# Shaping a nanobody against the helices of FliJ

A phenylalanine stands out among the glutamates and glutamines of a helical site on FliJ, a flagellar protein from Enterococcus. With nearby leucines, it gives this largely polar target a hydrophobic patch.

Target sequence: MNDIDYDQKNYQFRMRIEQLQQDQLGIKKEQRQVEEQQDAFFYLQQKEQQAYEFVLNSCETEERAIYQDRGDESLHLAKKVQLELEEQQVELQKEYRSLLDQEESINAEQTSFWKQKEGESSGT

The binder is a nanobody of 113 residues, which starts as: EVQLVESGGGVVQPGGSLRLSCVASRITSNLLIMAWYRQTPGNQRDWLATILLLGIAAYADSVKGRFTVSRDNAKNTVYLQMNSLRPEDTALYYCRDFVSNYWGQGTLVTVSS

Backbone model:
Amino acid sequence: MNDIDYDQKNYQFRMRIEQLQQDQLGIKKEQRQVEEQQDAFFYLQQKEQQAYEFVLNSCETEERAIYQDRGDESLHLAKKVQLELEEQQVELQKEYRSLLDQEESINAEQTSFWKQKEGESSGT
Amino acid sequence: EVQLVESGGGVVQPGGSLRLSCVASRITSNLLIMAWYRQTPGNQRDWLATILLLGIAAYADSVKGRFTVSRDNAKNTVYLQMNSLRPEDTALYYCRDFVSNYWGQGTLVTVSS
Repeated sequence: MNDIDYDQKNYQFRMRIEQLQQDQLGIKKEQRQVEEQQDAFFYLQQKEQQAYEFVLNSCETEERAIYQDRGDESLHLAKKVQLELEEQQVELQKEYRSLLDQEESINAEQTSFWKQKEGESSGT
Repeated sequence: EVQLVESGGGVVQPGGSLRLSCVASRITSNLLIMAWYRQTPGNQRDWLATILLLGIAAYADSVKGRFTVSRDNAKNTVYLQMNSLRPEDTALYYCRDFVSNYWGQGTLVTVSS
């Protein structure tokens, strides 16, 4: 392998690693956005339940069943939304782990390339 | 089943304001949990705001203080009032009904001088 081919191979390793690191940062940004949405939704659910409690304490007897049903439905749907957001976090973490594993694989490939080059050139 | 149509997008100068609308039809639910997102080319959709049936709302930090979500339940419409617009707010804006997981087609907002 001549010096030009060697330099081109090292450049290709660097570009592959840089792309993976940019992808890793993108996943971290997505995780922060989902966490922000999870926190906001938890706040919203708590405030909505407090509002239903207030309405139930102040409504007429004839209206109570309606507001109870709406409050119960809201709680059920909130659990479904929380589960969806948790699933998004699980998928993002799996994707992040996959990108880390790919980087380790490239680093191992690069190490093997350096060891092969070292044996060819330093033995001269 | 829900069908959502966003409108109100357009071109506006920095510092300007726009009001987006999301009209729901074919309603099989109470639109209990509605949200706004935006997307720029090559990026994921960013969550902006969520509003619940009773009008309680929360916002992403990036738009808090500048954007206000509201709703008119009699019209099955959710609004996004956008003030102090910046070039980075240029995006395709979507509404979403979490219950049905339906999205609208989007309305384009362009902020440029």

All structures here, and every gain, loss or absence of change in binding, are estimates from computation rather than measurements. Residues are numbered sequentially along each chain, without an antibody numbering scheme. Swaps always refer to the binder, whose binding loops are CDR1, CDR2 and CDR3. Each variant is built from the running best and compared with it, beginning with the starting design.

## 1. L54I, I56F and R96L

Under the L54I, I56F and R96L variant, interaction with the target is predicted to be strongly disfavoured. In the starting design, binder Leu54 rests against target Tyr52, binder Ile56 touches target Leu44, Lys47 and Glu48, and binder Arg96 forms a salt bridge with target Glu84. The variant has no reliable pose, so the loss cannot be assigned to any one swap.

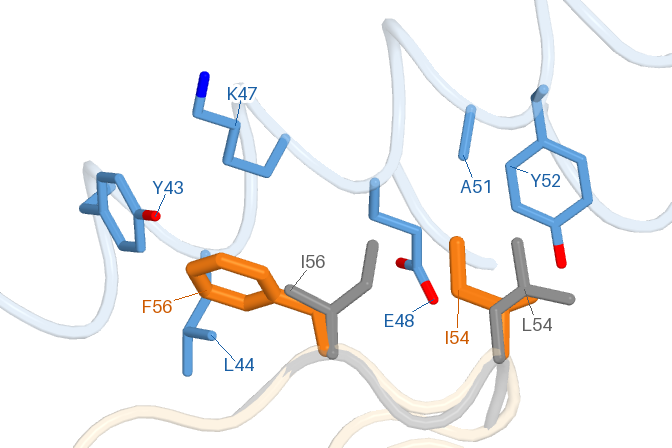
I56F and L54I laid onto the earlier pose near target Leu44, Lys47 and Tyr52, with old side chains gray, new ones orange and target residues blue. These views use one predicted model apiece and draw its polar contacts as dashes; the description keeps to bonds found in a majority of the models.

## 2. A58W and V99M

The A58W and V99M variant's predicted binding falls far short of the running best. Binder Ala58 fits against target Ala40 and Leu44, while binder Val99 meets target Leu77. Tryptophan may be too bulky for a space that suits a methyl group, although no dependable model of the complex supports that inference.

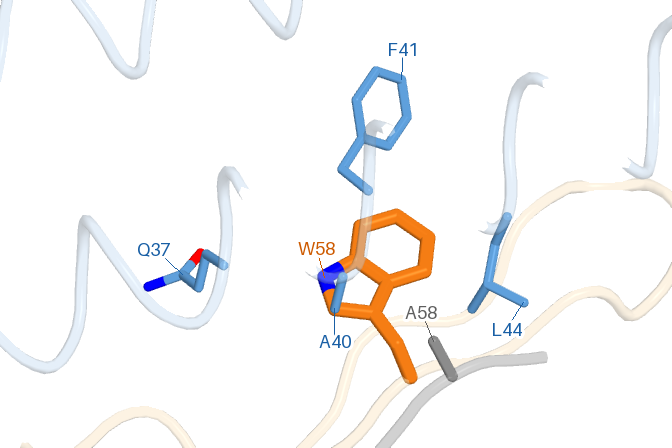
A58W beside target Gln37, Ala40, Phe41 and Leu44.

## 3. L32K, L52R and F98V

With L32K, L52R and F98V, modelled binding suffers badly. Binder Leu32 originally contacts target Glu73 and Leu77, binder Leu52 contacts target Leu44 and Glu48, and binder Phe98 covers target Val81. Positive charges might seem suited to the glutamates, but burying them beside leucines could be costly. The variant's placement is too uncertain to tell.

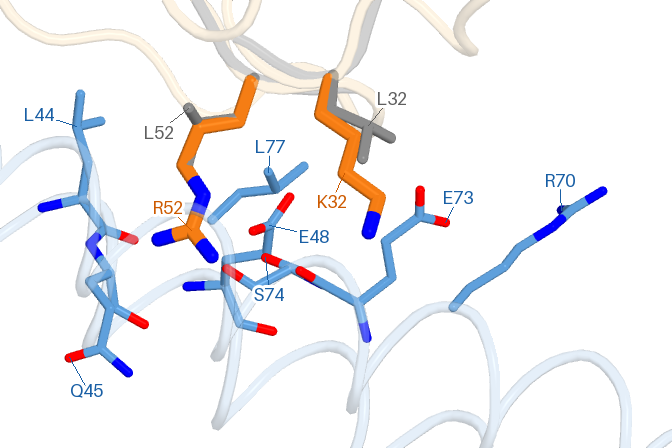
L52R and L32K superposed on the earlier pose, with target Leu44, Glu48, Glu73 and Leu77.

## 4. N101Q

If N101Q were made, binding would be expected to stay about the same. Binder Asn101 has no lasting contact, whereas glutamine, one methylene longer, reaches target Glu84. Elsewhere, binder Ala58 loses touch with target Ala40. These changes may offset each other, and the starting design remains the running best.

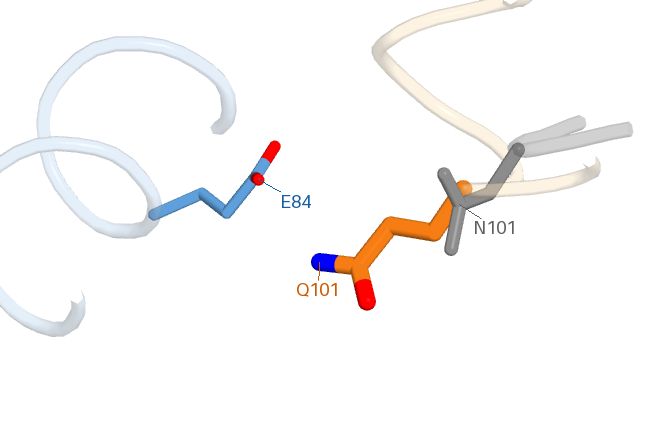
N101Q beside target Glu84.

## 5. T50N and L54H

Computed for T50N with L54H: much weaker binding to the target. Binder Thr50 lies against target Leu44, and binder Leu54 against target Tyr52. Both swaps make these CDR2 contact points more polar, which plausibly suits their partners poorly. No credible pose emerges to show the new contacts.

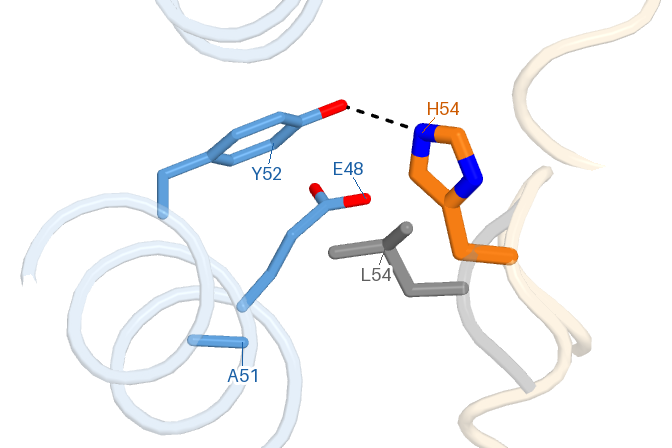
L54H near target Glu48, Ala51 and Tyr52.

## 6. L54G, I56D and V99W

For L54G, I56D and V99W, predicted binding is lower. Glycine removes the side chain that meets target Tyr52, aspartate brings negative charge to a position beside target Glu48, and tryptophan adds bulk where valine touches target Leu77. Any of these could hurt, but the variant cannot be placed reliably.

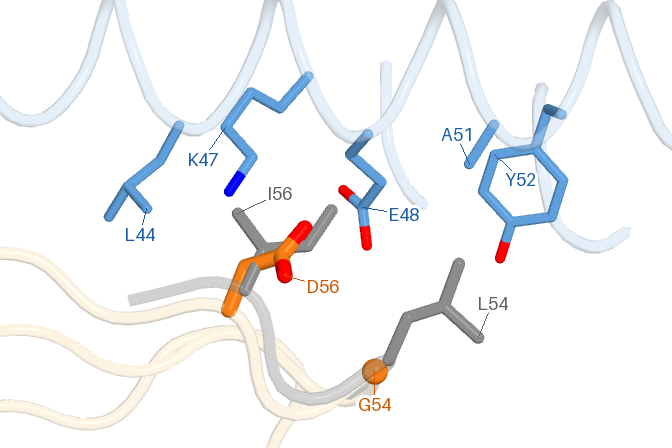
I56D and L54G with target Leu44, Lys47, Glu48 and Tyr52.

## 7. N30S and R96N

Under the N30S and R96N variant, interaction is predicted to be essentially unaffected. Binder Asn30 only grazes target Glu73, and serine holds no steady contact. R96N removes the salt bridge to target Glu84, while binder Gln44 loses its hydrogen bond to target Glu30. Neither polar link appears essential in this setting. The starting design stays.

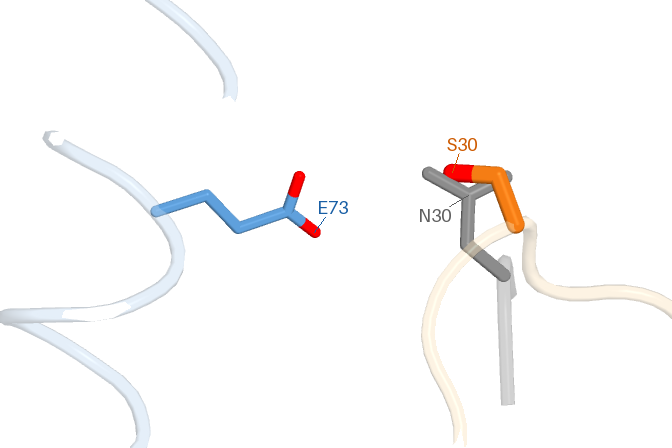
N30S near target Glu73.

## 8. L53F

The L53F variant's predicted binding outperforms the running best. Binder Leu53 merely brushes target Glu48 and Tyr52, whereas phenylalanine settles against target Arg70. An aromatic face can pair well with arginine, which may explain the gain. Binder Leu54 also picks up target Ala51, although binder Gln44 loses its hydrogen bond to target Glu30. L53F is carried forward.

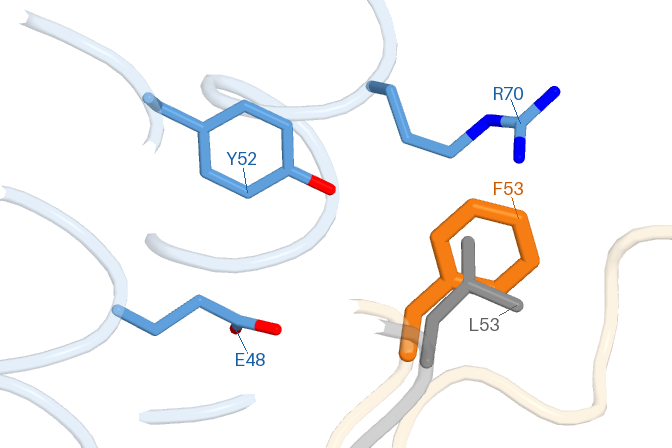
L53F among target Glu48, Tyr52 and Arg70.

## 9. N101Q

As for N101Q on the new background, modelled binding is little changed. This time binder Asn101 skims target Glu84, and glutamine finds no stable partner. Binder Leu32 gains contact with target Ser74, while binder Ala58 parts from target Ala40. The swap is not kept here.

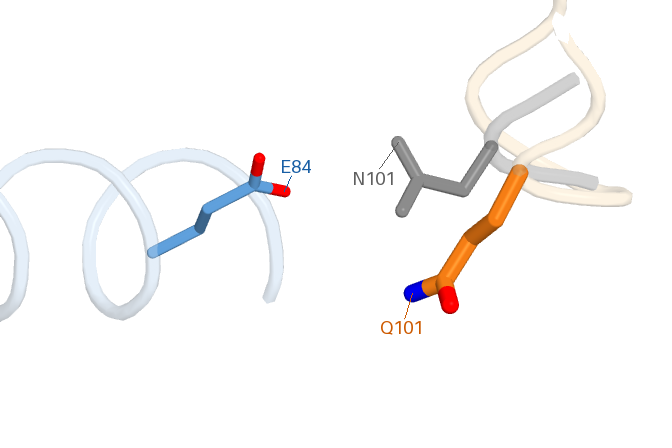
N101Q shown with target Glu84.

## 10. L52P, I56V and A58S

If L52P, I56V and A58S were made, binding would be expected to be severely compromised. All three original side chains touch target Leu44. Proline constrains the backbone, valine shortens a hydrophobic contact and serine adds polarity, so together they may undo CDR2's fit around that leucine. No trustworthy pose is available to confirm this.

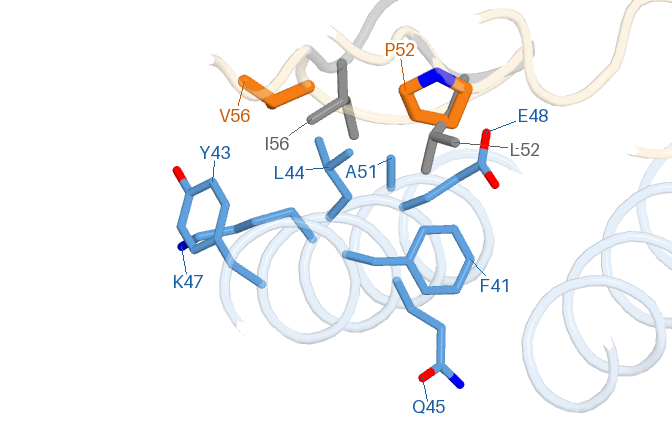
I56V and L52P overlaid on the earlier pose beside target Phe41, Leu44, Lys47 and Glu48.

## 11. L54Q

Computed for L54Q: far weaker binding to the target. Binder Leu54 nestles against target Ala51 and Tyr52, and with glutamine the nanobody has no well-defined placement. This single swap isolates position 54. Glutamine is roughly leucine's size but ends in a polar amide, suggesting that hydrophobic character matters here. Shape may matter too, though the earlier isoleucine came with other swaps.

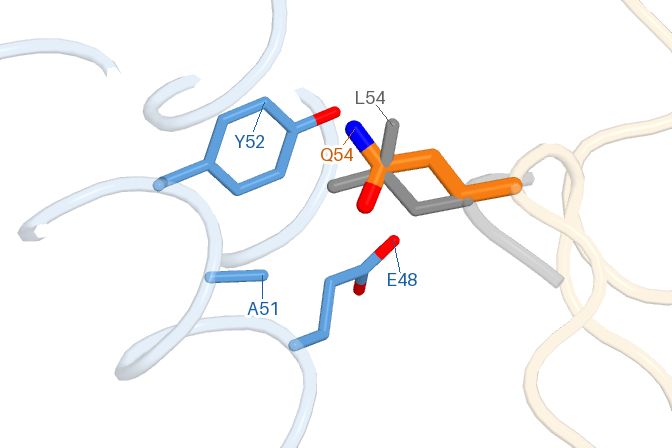
L54Q beside target Glu48, Ala51 and Tyr52.

## 12. I33F

For I33F, predicted binding is about steady. Binder Ile33 touches target Phe41 and Leu77, and phenylalanine keeps both while reaching target Ser74, Ala78 and Val81. In the binder's framework, however, Asp46 and Asp61 lose their packing against target Gln33 and Glu36, respectively. Broader local contact need not improve the whole interface, and isoleucine stays.

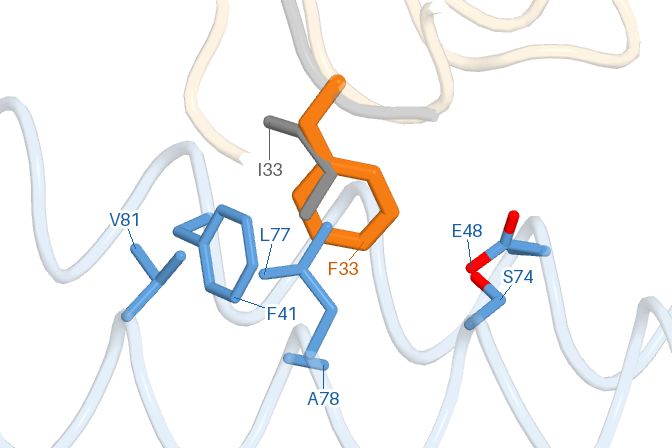
I33F among target Phe41, Ser74, Leu77, Ala78 and Val81.

## 13. N30Y and I56F

Under the N30Y and I56F variant, interaction is predicted to be favoured. Binder Tyr30 leans on target Arg70, where asparagine scarcely reached target Glu73. Binder Phe56 retains target Lys47 and Glu48 and trades target Leu44 for Ala51, which binder Leu54 relinquishes. The rings may cover the hydrocarbon stems of the charged side chains well. Their contributions cannot be separated, and both swaps are carried forward.

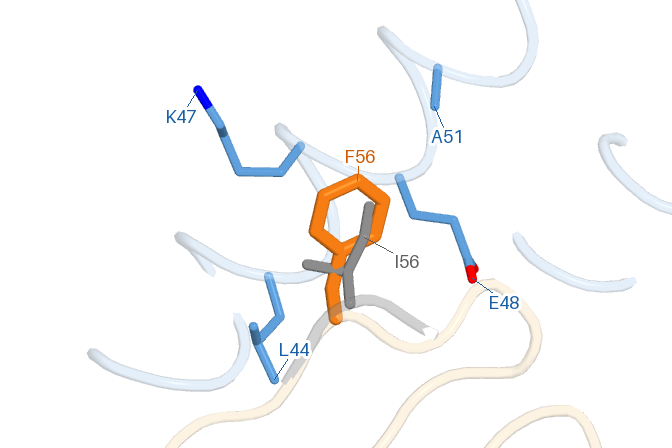
I56F with target Leu44, Lys47, Glu48 and Ala51.

## 14. Y30F, L54K and R96M

The Y30F, L54K and R96M variant greatly underperforms the running best in predicted binding. The swaps remove a hydroxyl from the ring beside target Arg70, put a charge where leucine meets target Glu48 and Tyr52, and preclude the salt bridge to target Glu84. The pose is unresolved, but the L54Q result makes lysine a reasonable suspect, despite the neighbouring glutamate.

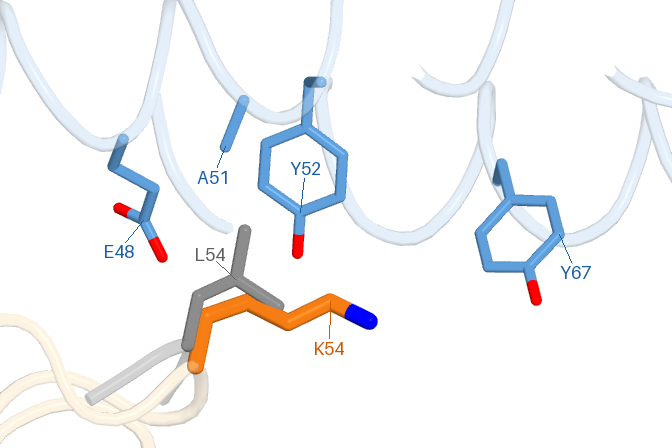
L54K near target Glu48, Ala51, Tyr52 and Tyr67.

## 15. F53W, F98L and N101Q

With F53W, F98L and N101Q, modelled binding improves. Binder Trp53 keeps a backbone hydrogen bond to target Glu48 but leaves target Arg70. Binder Leu98 preserves the contact with target Val81, and binder Gln101 reaches target Glu84.

The binder's CDR1 contacts also rearrange. Its Tyr30 moves from target Arg70 to Leu77, its Leu31 gains packing and a backbone hydrogen bond with target Glu73, and its Leu32 releases target Glu73 and Leu77. The benefit may lie in this overall fit, since N101Q alone made little difference earlier and the other swaps are never isolated. All three are carried forward.

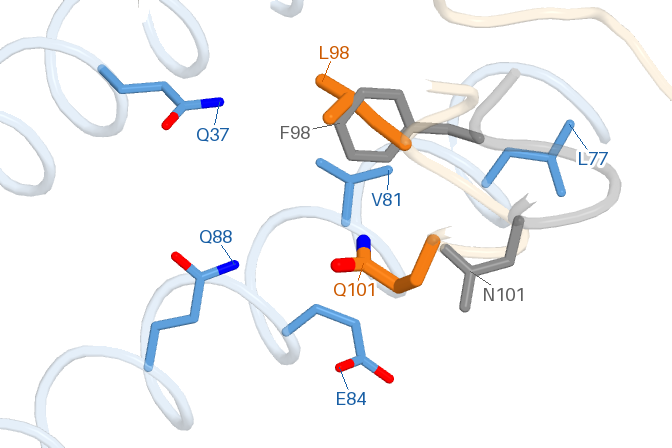
F98L and N101Q near target Leu77, Val81, Glu84 and Gln88.

## 16. L52Y, Y59D and R96L

If L52Y, Y59D and R96L were made, binding would be expected to weaken sharply. Binder Leu52 sits among target Phe41, Leu44 and Glu48, while binder Tyr59 and Arg96 only graze target Glu36 and Gln88, respectively. Tyrosine could crowd the leucine's niche, and aspartate could repel target Glu36. Without a reliable pose, both explanations remain conjecture.

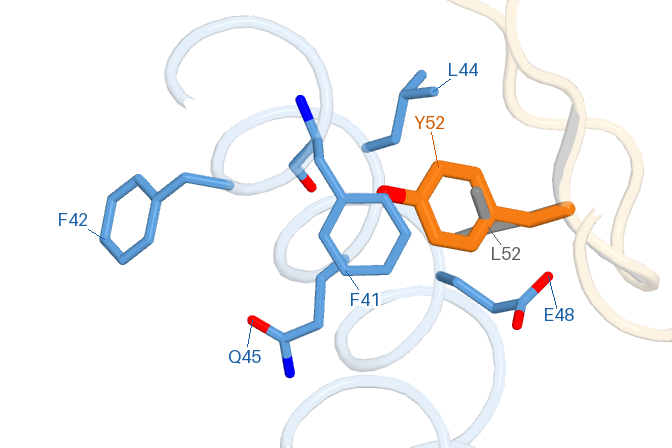
L52Y laid onto the earlier pose among target Phe41, Leu44, Gln45 and Glu48.

## 17. T50M, F56E and A58M

Computed for T50M, F56E and A58M: weaker binding to the target. Binder Met50 extends beyond target Leu44 to Gln37, Ala40 and Phe41, and binder Met58 adds target Tyr43. Binder Glu56 keeps target Lys47 but loses target Glu48 and Ala51. Meanwhile, binder Tyr30 gains target Arg70, Glu73 and a hydrogen bond to the Ser74 backbone, as binder Leu31 lets go of the latter two residues. Losing the ring at position 56 may outweigh the added contacts, or the methionines may crowd the interface.

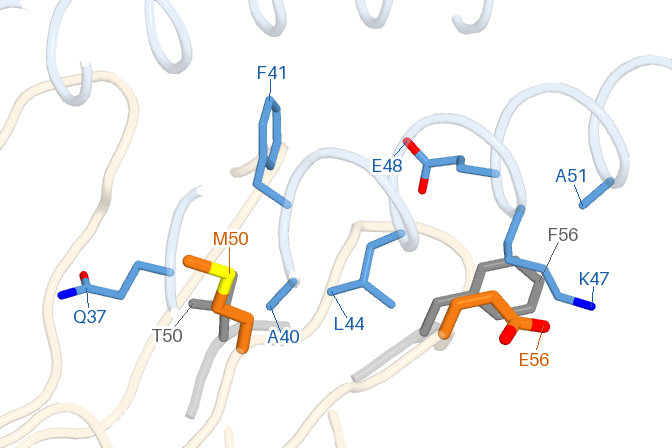
T50M and F56E with target Phe41, Leu44, Lys47 and Glu48.

## 18. Y30N, L52T and R96Y

For Y30N, L52T and R96Y, predicted binding is lower. Binder Thr52 and Tyr96 form new hydrogen bonds to target Glu48 and Glu84, respectively. However, binder position 52 loses target Phe41, and positions 30 and 33 lose target Leu77, which binder Leu31 now touches. The backbone hydrogen bonds from binder Leu31 and Trp53 also vanish. The new polar links apparently do not repay these losses.

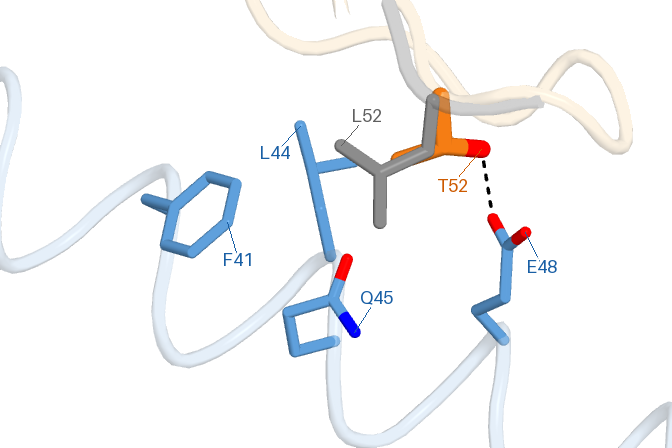
L52T beside target Phe41, Leu44, Gln45 and Glu48.

## 19. F56H

Under the F56H variant, interaction is predicted to be heavily disfavoured. Binder Phe56 spans target Lys47, Glu48 and Ala51, whereas histidine retains only the lysine. The effects spread: binder Tyr30 loses target Leu77, binder Leu52 loses target Phe41, and binder Leu31 loses its hydrogen bond to target Glu73. A smaller, more polar ring seems unable to keep the nanobody seated in the same way.

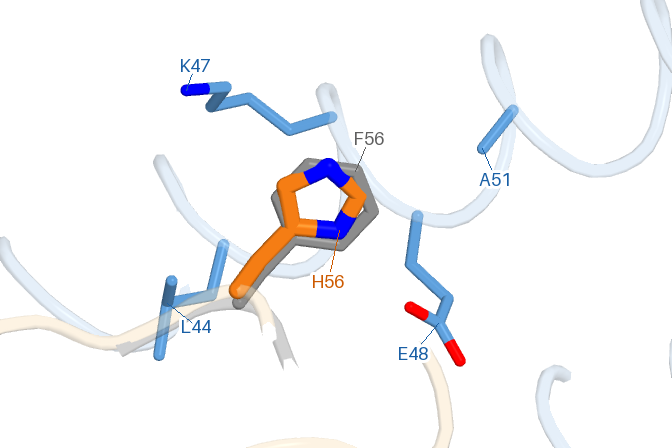
F56H near target Leu44, Lys47, Glu48 and Ala51.

## The resulting design

The overall best is variant 15, whose predicted binding is far better than that of the starting design and whose interface is modelled with confidence. Relative to the start, it carries N30Y, L53W (by way of phenylalanine), I56F, F98L and N101Q.

Final sequence: EVQLVESGGGVVQPGGSLRLSCVASRITSYLLIMAWYRQTPGNQRDWLATILWLGFAAYADSVKGRFTVSRDNAKNTVYLQMNSLRPEDTALYYCRDLVSQYWGQGTLVTVSS

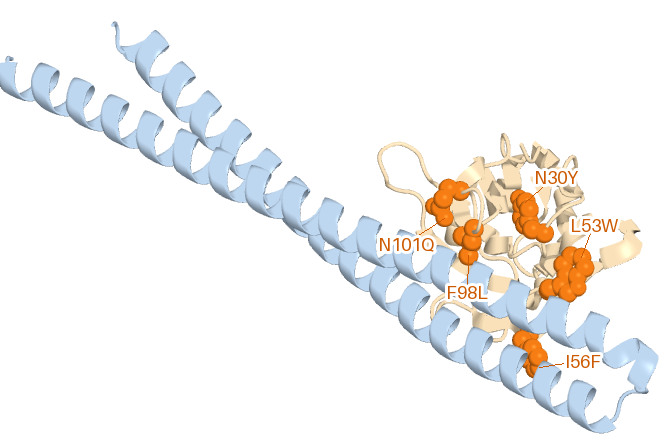
The whole final complex, with the target pale blue, the binder pale orange and side chains that differ from the start as orange spheres.

## What this target wants from a binder

The predictions favour a hydrophobic CDR2 against the target's helical stretch from Phe41 to Tyr52. The clearest preferences are for binder Leu54 against target Tyr52, and binder Phe56 across target Lys47, Glu48 and Ala51, since a single polar swap at either position is very costly. An aromatic residue at binder position 53 is also favoured. Keeping binder Leu52 and the compact Thr50 and Ala58 around target Leu44 looks prudent, although that evidence comes from combined swaps.

Along the target's stretch from Glu73 to Glu84, the favoured design covers Leu77 and Val81 with binder Tyr30, Ile33, Leu98 and Val99. Binder backbone groups form hydrogen bonds to target Glu48 and Glu73, while the starting salt bridge to target Glu84 appears dispensable.

The predictions argue against placing polar or charged side chains at CDR2's hydrophobic contacts, even where an opposite charge lies nearby. They also give little reason to add bulk or hydrogen bonds in one place at the expense of the fit elsewhere.